The target is nucleoside 2-deoxyribosyltransferase.

Target sequence: MMKFFVSGKVGVEGDVRAAMKALRAAGHEITFDWTTIDHLRPYDENAAASREAAVKESRGVKDADVLIVLSHDRGVGMYVELGIAIGSGVPVRVVTNVESRTMFFHHPLVKKVDSLEEILKEFEK

Starting nanobody, numbered sequentially along the chain: QVQLVESGGGLVQAGGSLRLSCTASGRTSNILQFAWFRQAPGKERDRVSAIKSATGGTWYHDSVKGRFTISRDNAKNTVYLQMNSLKPEDTAVYYCAALVPSSDDSGRVRWYWGQGTQVTVSS

This is the structural model for those sequences.
């Protein structure tokens, strides 16, 4: 059993929830489901809630065994979470078929995969 | 690739203490974290505690928080679980585990497991 954090962009929560459902069905745990948080934009007008969400999400990444990034989008939060994972020694799997937008996708902890199924197979058993 | 050997299990009365040890050998340089898991009869294997190699950051299951302490000795490649205020529900086989990238450069990451040590807490 593994602990995952599933990163994604606001606007594709359905894909994130589907991934979390598949991981849980395989006997894994999710450290924090950020899709349960209401949309906080504009962040400066929702500072207290944004602070609470930021603490929970950063803790969720730090506590994970693996960070999953479901995005080929330009979301800023994803790159912050990637940085938290690398700094915490948490391996990362990036589900994307697009070119790397940062040299950090080549960090030794980071591996690009074609699909969630590859992740499920890697951590099977 | 990596071998883990647990010790320190045994029989103890409720309210007592035990200290588990886990020594890693083999390819230990890339261990990302150590964890202790436990499995009671008829139940799923549960994570009890973990310690990250990069930060020393610790994690505890809520059922043991405040009673159990994970620590490590990097020079000996050894992880400890100090278990205080033991309860009968802590009775289980305790497994040491290490999360490690495979040695074949595939980038695969998996848990490597010890054989387990029995902890029995009598009421």
């Amino acid at each position: 059993m593994m602990k995952f954090f599933v990163s994604g962009k606001v606007g594709v929560e359905g894909d994130v929830r589907a991934a979390m459902k598949a991981l849980r069905a395989a006997g894994h745990e999710i450290t924090f489901d950020w899709t349960t948080i209401d949309h906080l934009r504009p962040y400066d007008e929702n500072a207290a809630a944004s602070r609470e969400a930021a603490v929970k999400e950063s803790r969720g990444v730090k506590d994970a065994d693996v960070l999953i990034v479901l995005s080929h989008d330009r979301g800023v939060g994803m790159y912050v979470e990637l940085g938290i994972a690398i700094g915490s020694g948490v391996p990362v799997r990036v589900v994307t078929n697009v070119e790397s937008r940062t040299m950090f996708f080549h960090h030794p902890l980071v591996k690009k995969v074609d699909s969630l199924e590859e992740i499920l197979k890697e951590f099977e058993k | 690739q990596v071998q883990l050997v647990e010790s320190g299990g045994g029989l103890v009365q409720a309210g007592g203490s035990l200290r588990l040890s886990c020594t890693a050998s083999g390819r230990t340089s890339n261990i990302l974290q150590f964890a202790w898991f436990r499995q009671a009869p008829g139940k799923e294997r549960d994570r009890v505690s973990a310690i990250k190699s990069a930060t020393g950051g610790t994690w505890y299951h809520d059922s043991v928080k405040g009673r159990f302490t994970i620590s490590r000795d990097n020079a000996k490649n050894t992880v400890y679980l100090q278990m205080n205020s033991l309860k009968p529900e802590d009775t289980a086989v305790y497994y040491c585990a290490a999360l490690v990238p495979s040695s074949d450069d595939s980038g695969r990451v998996r848990w490597y497991w010890g054989q387990g040590t029995q902890v029995t807490v009598s009421s």

Every structure and outcome here is a prediction, and none rests on a binding measurement.

Step 1 is Asp105→Pro, at a CDR3 position with no steady target contact. The mutation likely favors complex formation, and the variant becomes the working design. Proline makes no steady contact either, but the binder's Lys52 gains a hydrogen bond to the backbone of target Lys62, and its Thr55 now rests against target Ser88. Proline may help indirectly by stiffening the loop.

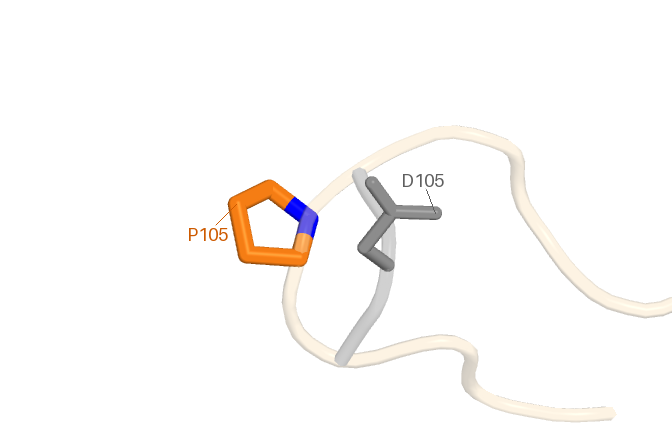
Asp105→Pro, with no target residue near enough to draw; close-ups show the old side chain in gray, the new in orange and target residues in blue. Only one of the repeated predictions is pictured each time, with dashes for its possible hydrogen bonds; the discussion ignores those that don't recur across predictions.

Step 2, Gly107→Arg, replaces a CDR3 glycine that only grazes target Arg93 and Glu122. This variant is predicted to bind far more loosely and is discarded. No reliable pose emerges, so contacts cannot explain the loss.

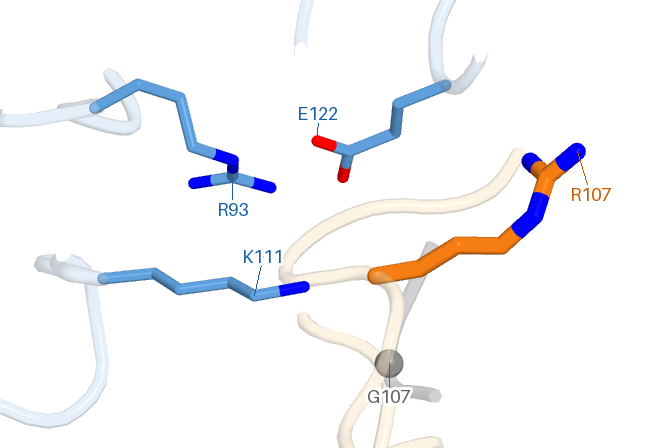
Gly107→Arg beside target Arg93, Lys111 and Glu122.

Step 3, Arg108→Leu, changes a CDR3 residue lying against target Glu122. Predicted affinity turns out lower, and arginine stays. Leucine keeps the contact but lacks a positive charge, which probably suits the acidic neighbor.

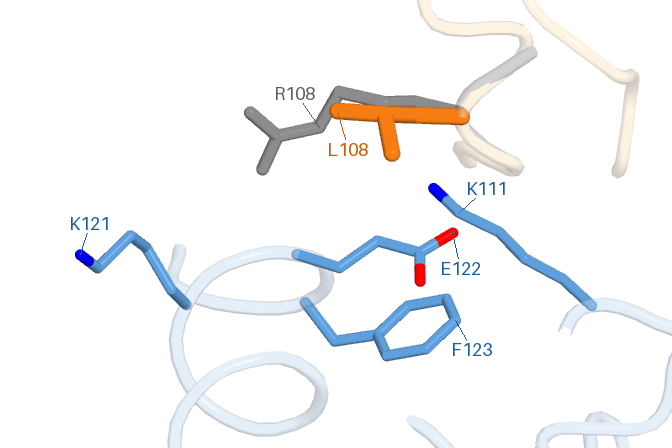
Arg108→Leu near target Lys121, Glu122 and Phe123.

Step 4, Leu32→Tyr, alters the CDR1 residue resting on target Pro91. It merits a look because it impairs predicted binding, and it is dropped. Tyrosine touches both Pro91 and Leu109 of the target, so added contact is no guarantee of improvement. The rigid, polar-tipped ring may fit this nonpolar patch less comfortably.

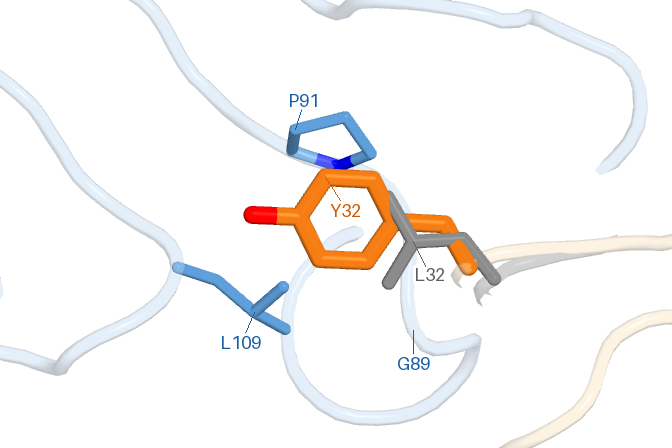
Leu32→Tyr near target Gly89, Pro91 and Leu109.

Step 5 combines Ala54→Met/Leu99→Gln/Ser106→Thr. In CDR2, Ala54 skims the target's Gly87, Ser88 and Gly89. In CDR3, Leu99 lies against target Met2 and Asp65, and the Ser106 backbone hydrogen-bonds to target Lys111. The combination likely disfavors complex formation strongly and is rejected. Methionine settles onto the residues alanine skimmed, glutamine trades packing for a hydrogen bond to the backbone of target Asp65, and threonine only brushes target Lys111. Binder Lys52 also loses its bond to target Lys62. The lost packing and bonds may outweigh the gains, but no single mutation can be blamed.

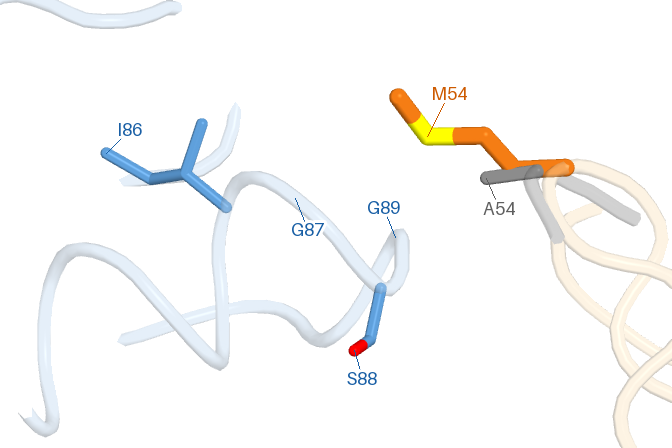
Ala54→Met beside target Ile86, Gly87, Ser88 and Gly89.

Step 6 is Leu99→Asp/Arg108→Ile/Val109→Gly, all in CDR3. Leu99 contacts target Met2 and Asp65, and Arg108 contacts target Glu122. Val109 nestles against target Pro91 and Phe123, with a backbone hydrogen bond to target Glu122. The variant is expected to bind much more loosely and is set aside. Its pose is uncertain, though placing an acid near target Asp65 and removing valine's side chain are both plausible costs.

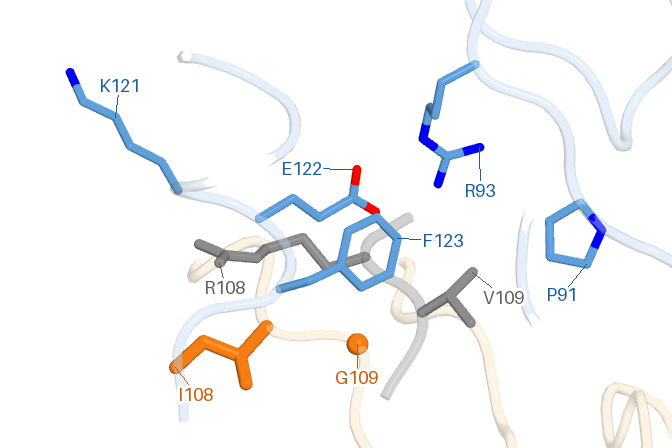
Val109→Gly and Arg108→Ile, laid onto the earlier pose near target Pro91, Glu122 and Phe123.

Step 7, Gly107→Trp, returns to the glycine grazing target Arg93 and Glu122. Computed affinity comes out far lower, so glycine remains. Tryptophan forms a backbone hydrogen bond to target Arg93 and leans on target Pro108 and Lys111. Elsewhere, binder Trp59 loses contact with target Asp63, and a like-charge encounter between binder Arg47 and target Lys3 disappears. The ring may shift how the whole nanobody sits.

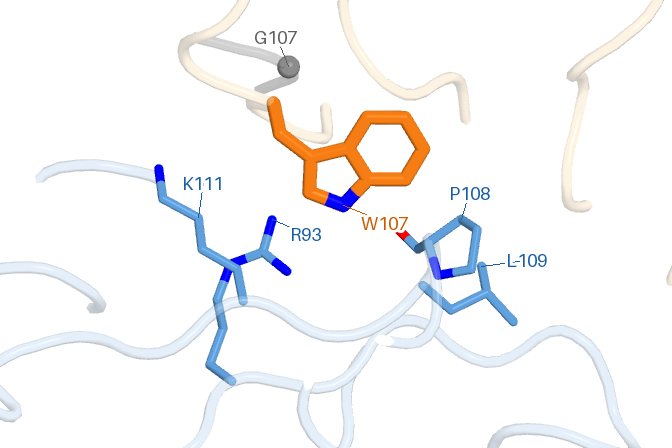
Gly107→Trp among target Arg93, Pro108, Leu109 and Lys111.

Step 8, Gln33→Thr, changes a CDR1 residue that hydrogen-bonds to target Asp65. It is instructive because it hardly moves predicted binding, and the working design is unchanged. Threonine makes no steady contact, and the bond from binder Lys52 to target Lys62 goes too, suggesting that neither bond is essential.

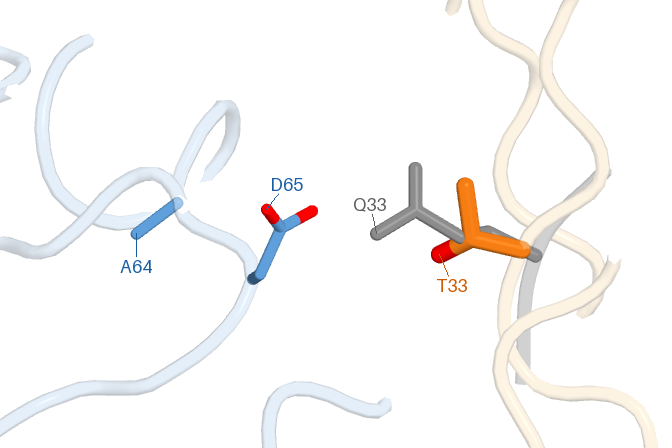
Gln33→Thr beside target Ala64 and Asp65.

Step 9 is Leu32→Val/Thr58→Ala/Leu99→Ile. Leu32 rests on target Pro91, Thr58 in CDR2 has no steady contact, and Leu99 meets target Met2 and Asp65. Together they likely disfavor complex formation heavily and are not kept. No dependable pose results. Both leucine replacements branch close to the backbone and may fit poorly, but their effects cannot be separated.

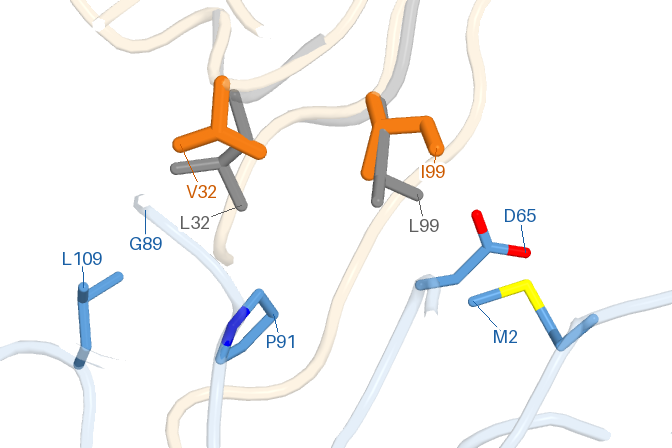
Leu32→Val and Leu99→Ile, laid onto the earlier pose near target Met2, Asp65 and Pro91.

Step 10 is Ala54→Val/Thr55→Ser/Val109→Tyr. Ala54 skims the target's Gly87 to Gly89, its neighbor Thr55 touches target Ser88, and Val109 engages target Pro91, Glu122 and Phe123. The variant is predicted to bind far more loosely and is discarded. The complex cannot be modelled with confidence; tyrosine crowding the valine site is one possible cause.

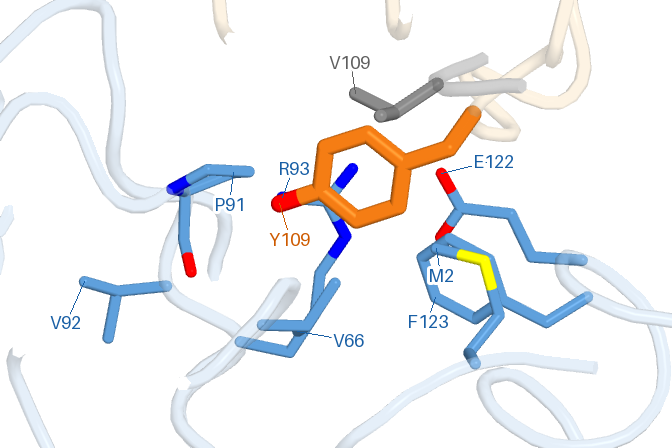
Val109→Tyr, laid onto the earlier pose near target Pro91, Glu122 and Phe123.

Step 11, Gly107→Leu, again replaces the glycine near target Arg93 and Glu122. Predicted affinity proves much lower, and the mutation is dropped. There is no trustworthy pose to interpret. Basic, aromatic and aliphatic replacements all fare badly in this working design, perhaps because its loop accommodates bulk here poorly.

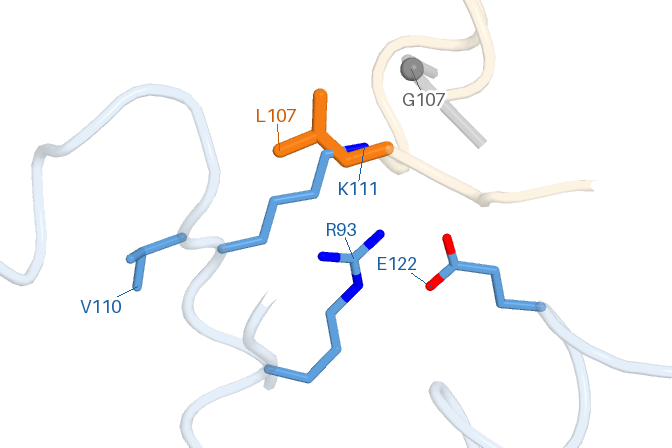
Gly107→Leu, laid onto the earlier pose near target Arg93, Lys111 and Glu122.

Step 12, Leu99→Thr, changes only the leucine against target Met2 and Asp65. It deserves attention because it severely impairs predicted binding, so leucine stays. Although no pose is well defined, this isolates a position also altered in steps 5, 6 and 9. Leucine's particular shape and nonpolar reach seem to matter.

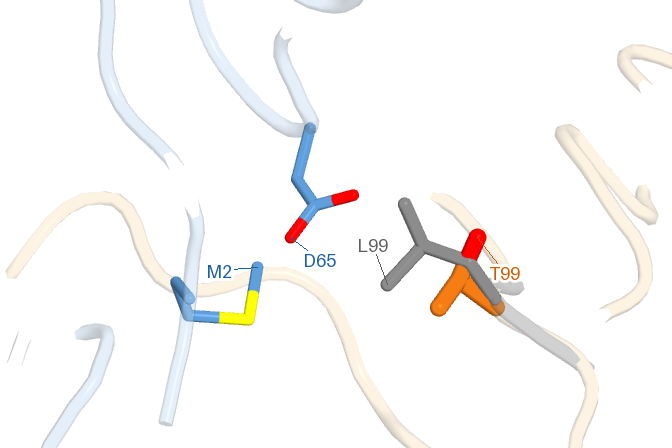
Leu99→Thr, laid onto the earlier pose beside target Met2 and Asp65.

Step 13, Thr58→Ser, trims a CDR2 residue without a steady contact. It likely leaves complex formation about the same and is not adopted. Serine has no steady partner either. The binder's Lys52 and Thr55 lose the contacts gained in step 1, which suggests that these contribute little.

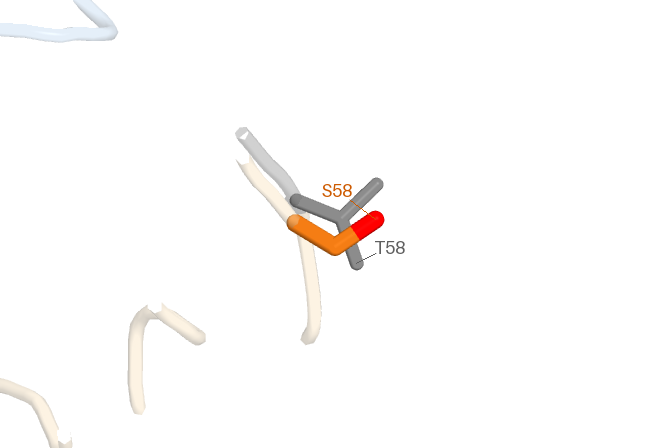
Thr58→Ser, with no target residue near enough to draw.

Step 14, Pro101→Ile, replaces a CDR3 proline that has no lasting contact with the target. The variant is predicted to bind more tightly and becomes the working design. Isoleucine reaches target Leu109, while binder Thr55 leaves target Ser88 and binder Arg108 leaves target Glu122. Pairing two nonpolar side chains probably outweighs those losses, and removing proline may also let the loop resettle.

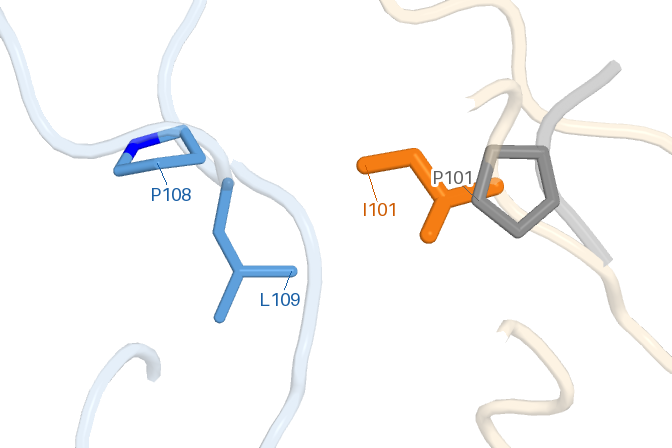
Pro101→Ile beside target Pro108 and Leu109.

Step 15, Ala54→Leu, enlarges the residue skimming the target's Gly87 to Gly89. Computed affinity turns out essentially unchanged, and the mutation is not retained. Leucine lies on target Gly89, and binder Thr55 regains target Ser88. This stretch of small residues may offer little surface to bury.

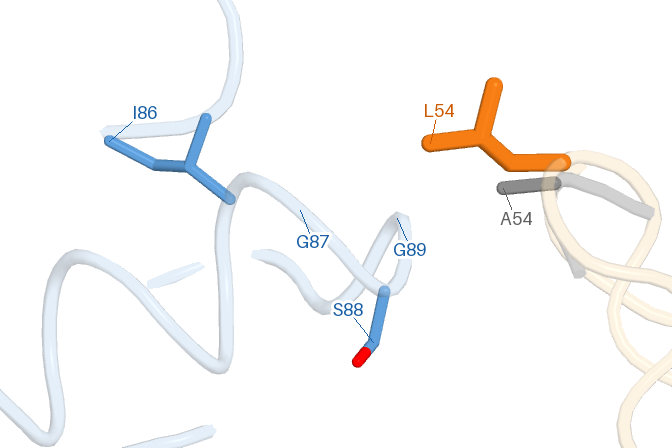
Ala54→Leu beside target Gly87, Ser88 and Gly89.

Step 16 combines Gln33→Thr/Ala54→Leu/Gly107→Arg. Gln33 hydrogen-bonds to target Asp65, Ala54 skims the target's Gly87 to Gly89, and the Gly107 backbone now bonds to target Arg93. The trio is worth a look because it improves predicted binding, and all three enter the working design. Thr33 has no steady contact, Leu54 covers target Gly89, and binder Thr55 returns to target Ser88. Arg107 keeps the backbone bond, lies against target Pro108 and hydrogen-bonds to that residue's backbone.

Separately, the first two mutations were neutral and the third very damaging. Binder Ile101, absent in step 2, or the two accompanying mutations may let arginine fit, but the credit cannot be assigned to any one change.

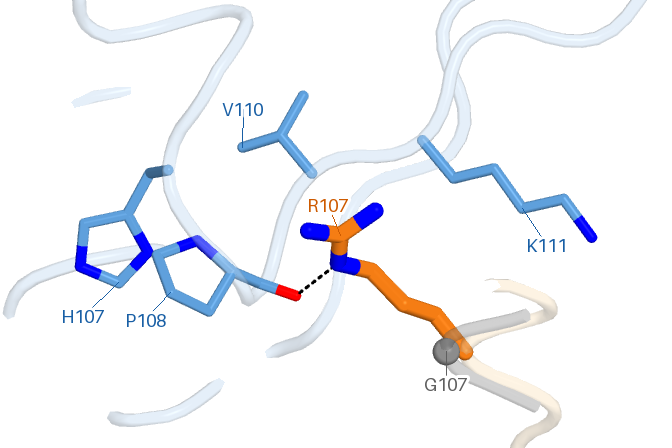
Gly107→Arg near target His107, Pro108, Val110 and Lys111.

Step 17, Trp111→Phe, shrinks the CDR3 ring resting on target Met2. It likely has little effect on complex formation, and tryptophan is kept. Phenylalanine touches target Met2 and Asp65, so either aromatic ring appears adequate.

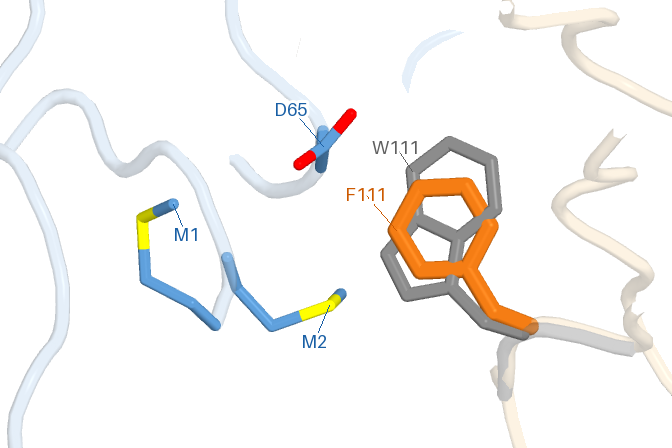
Trp111→Phe near target Met1, Met2 and Asp65.

Step 18, Val109→Arg, replaces the valine that sits against target Pro91 and Phe123 and bonds through its backbone to target Glu122. The variant is expected to bind far more loosely and is rejected. No credible pose is found, but a long, charged side chain probably suits this nonpolar site poorly.

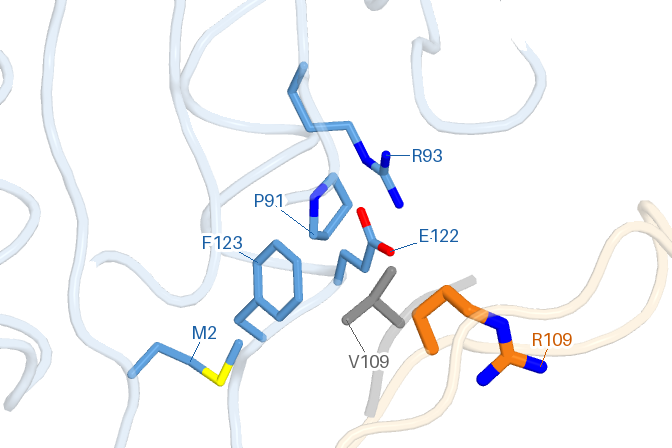
Val109→Arg, laid onto the earlier pose near target Pro91, Arg93, Glu122 and Phe123.

The best design is that of step 16, carrying Gln33→Thr/Ala54→Leu/Pro101→Ile/Asp105→Pro/Gly107→Arg. It is predicted to bind far better than the starting nanobody, with a confidently modelled interface.

Final sequence: QVQLVESGGGLVQAGGSLRLSCTASGRTSNILTFAWFRQAPGKERDRVSAIKSLTGGTWYHDSVKGRFTISRDNAKNTVYLQMNSLKPEDTAVYYCAALVISSDPSRRVRWYWGQGTQVTVSS

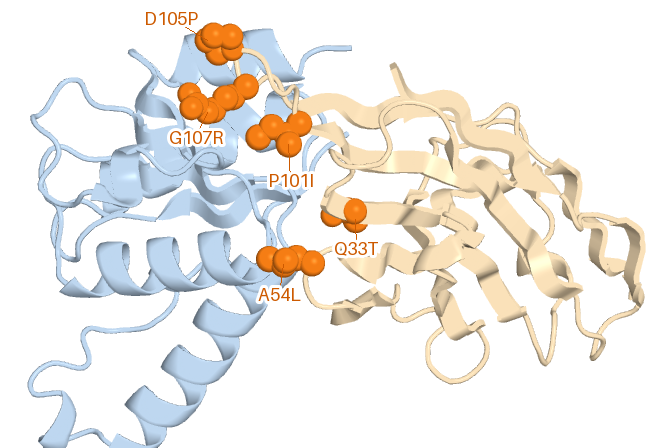
The final complex, with the target in pale blue, the binder in pale orange and side chains that differ from the start as orange spheres.

For this target, the predictions favor well-fitted aliphatic side chains at four binder positions: Leu32 on target Pro91, Leu99 beside target Asp65, Ile101 on target Leu109, and Val109 against target Pro91 and Phe123. Binder position 111 accepts either tryptophan or phenylalanine over target Met2. Proline is preferred to aspartate at binder position 105, and arginine to leucine at 108, although neither makes a steady contact in the final model.

Polar contacts complete the modelled interface. The backbones of binder Ser106, Arg107 and Val109 hydrogen-bond to target Lys111, Arg93 and Glu122, respectively. Binder Arg47 forms a salt bridge with target Asp65, and binder Trp59 lies against target Lys3 and Asp63, though neither position is varied here. Binder positions 33, 54 and 58 tolerate the replacements tried singly.

The predictions argue against tyrosine at binder position 32 and against replacing Leu99 or Val109, since every variant that does so fares much worse. They also discourage bulk at position 107 as a lone change: arginine there is favored only in the design that also carries Thr33, Leu54 and Ile101.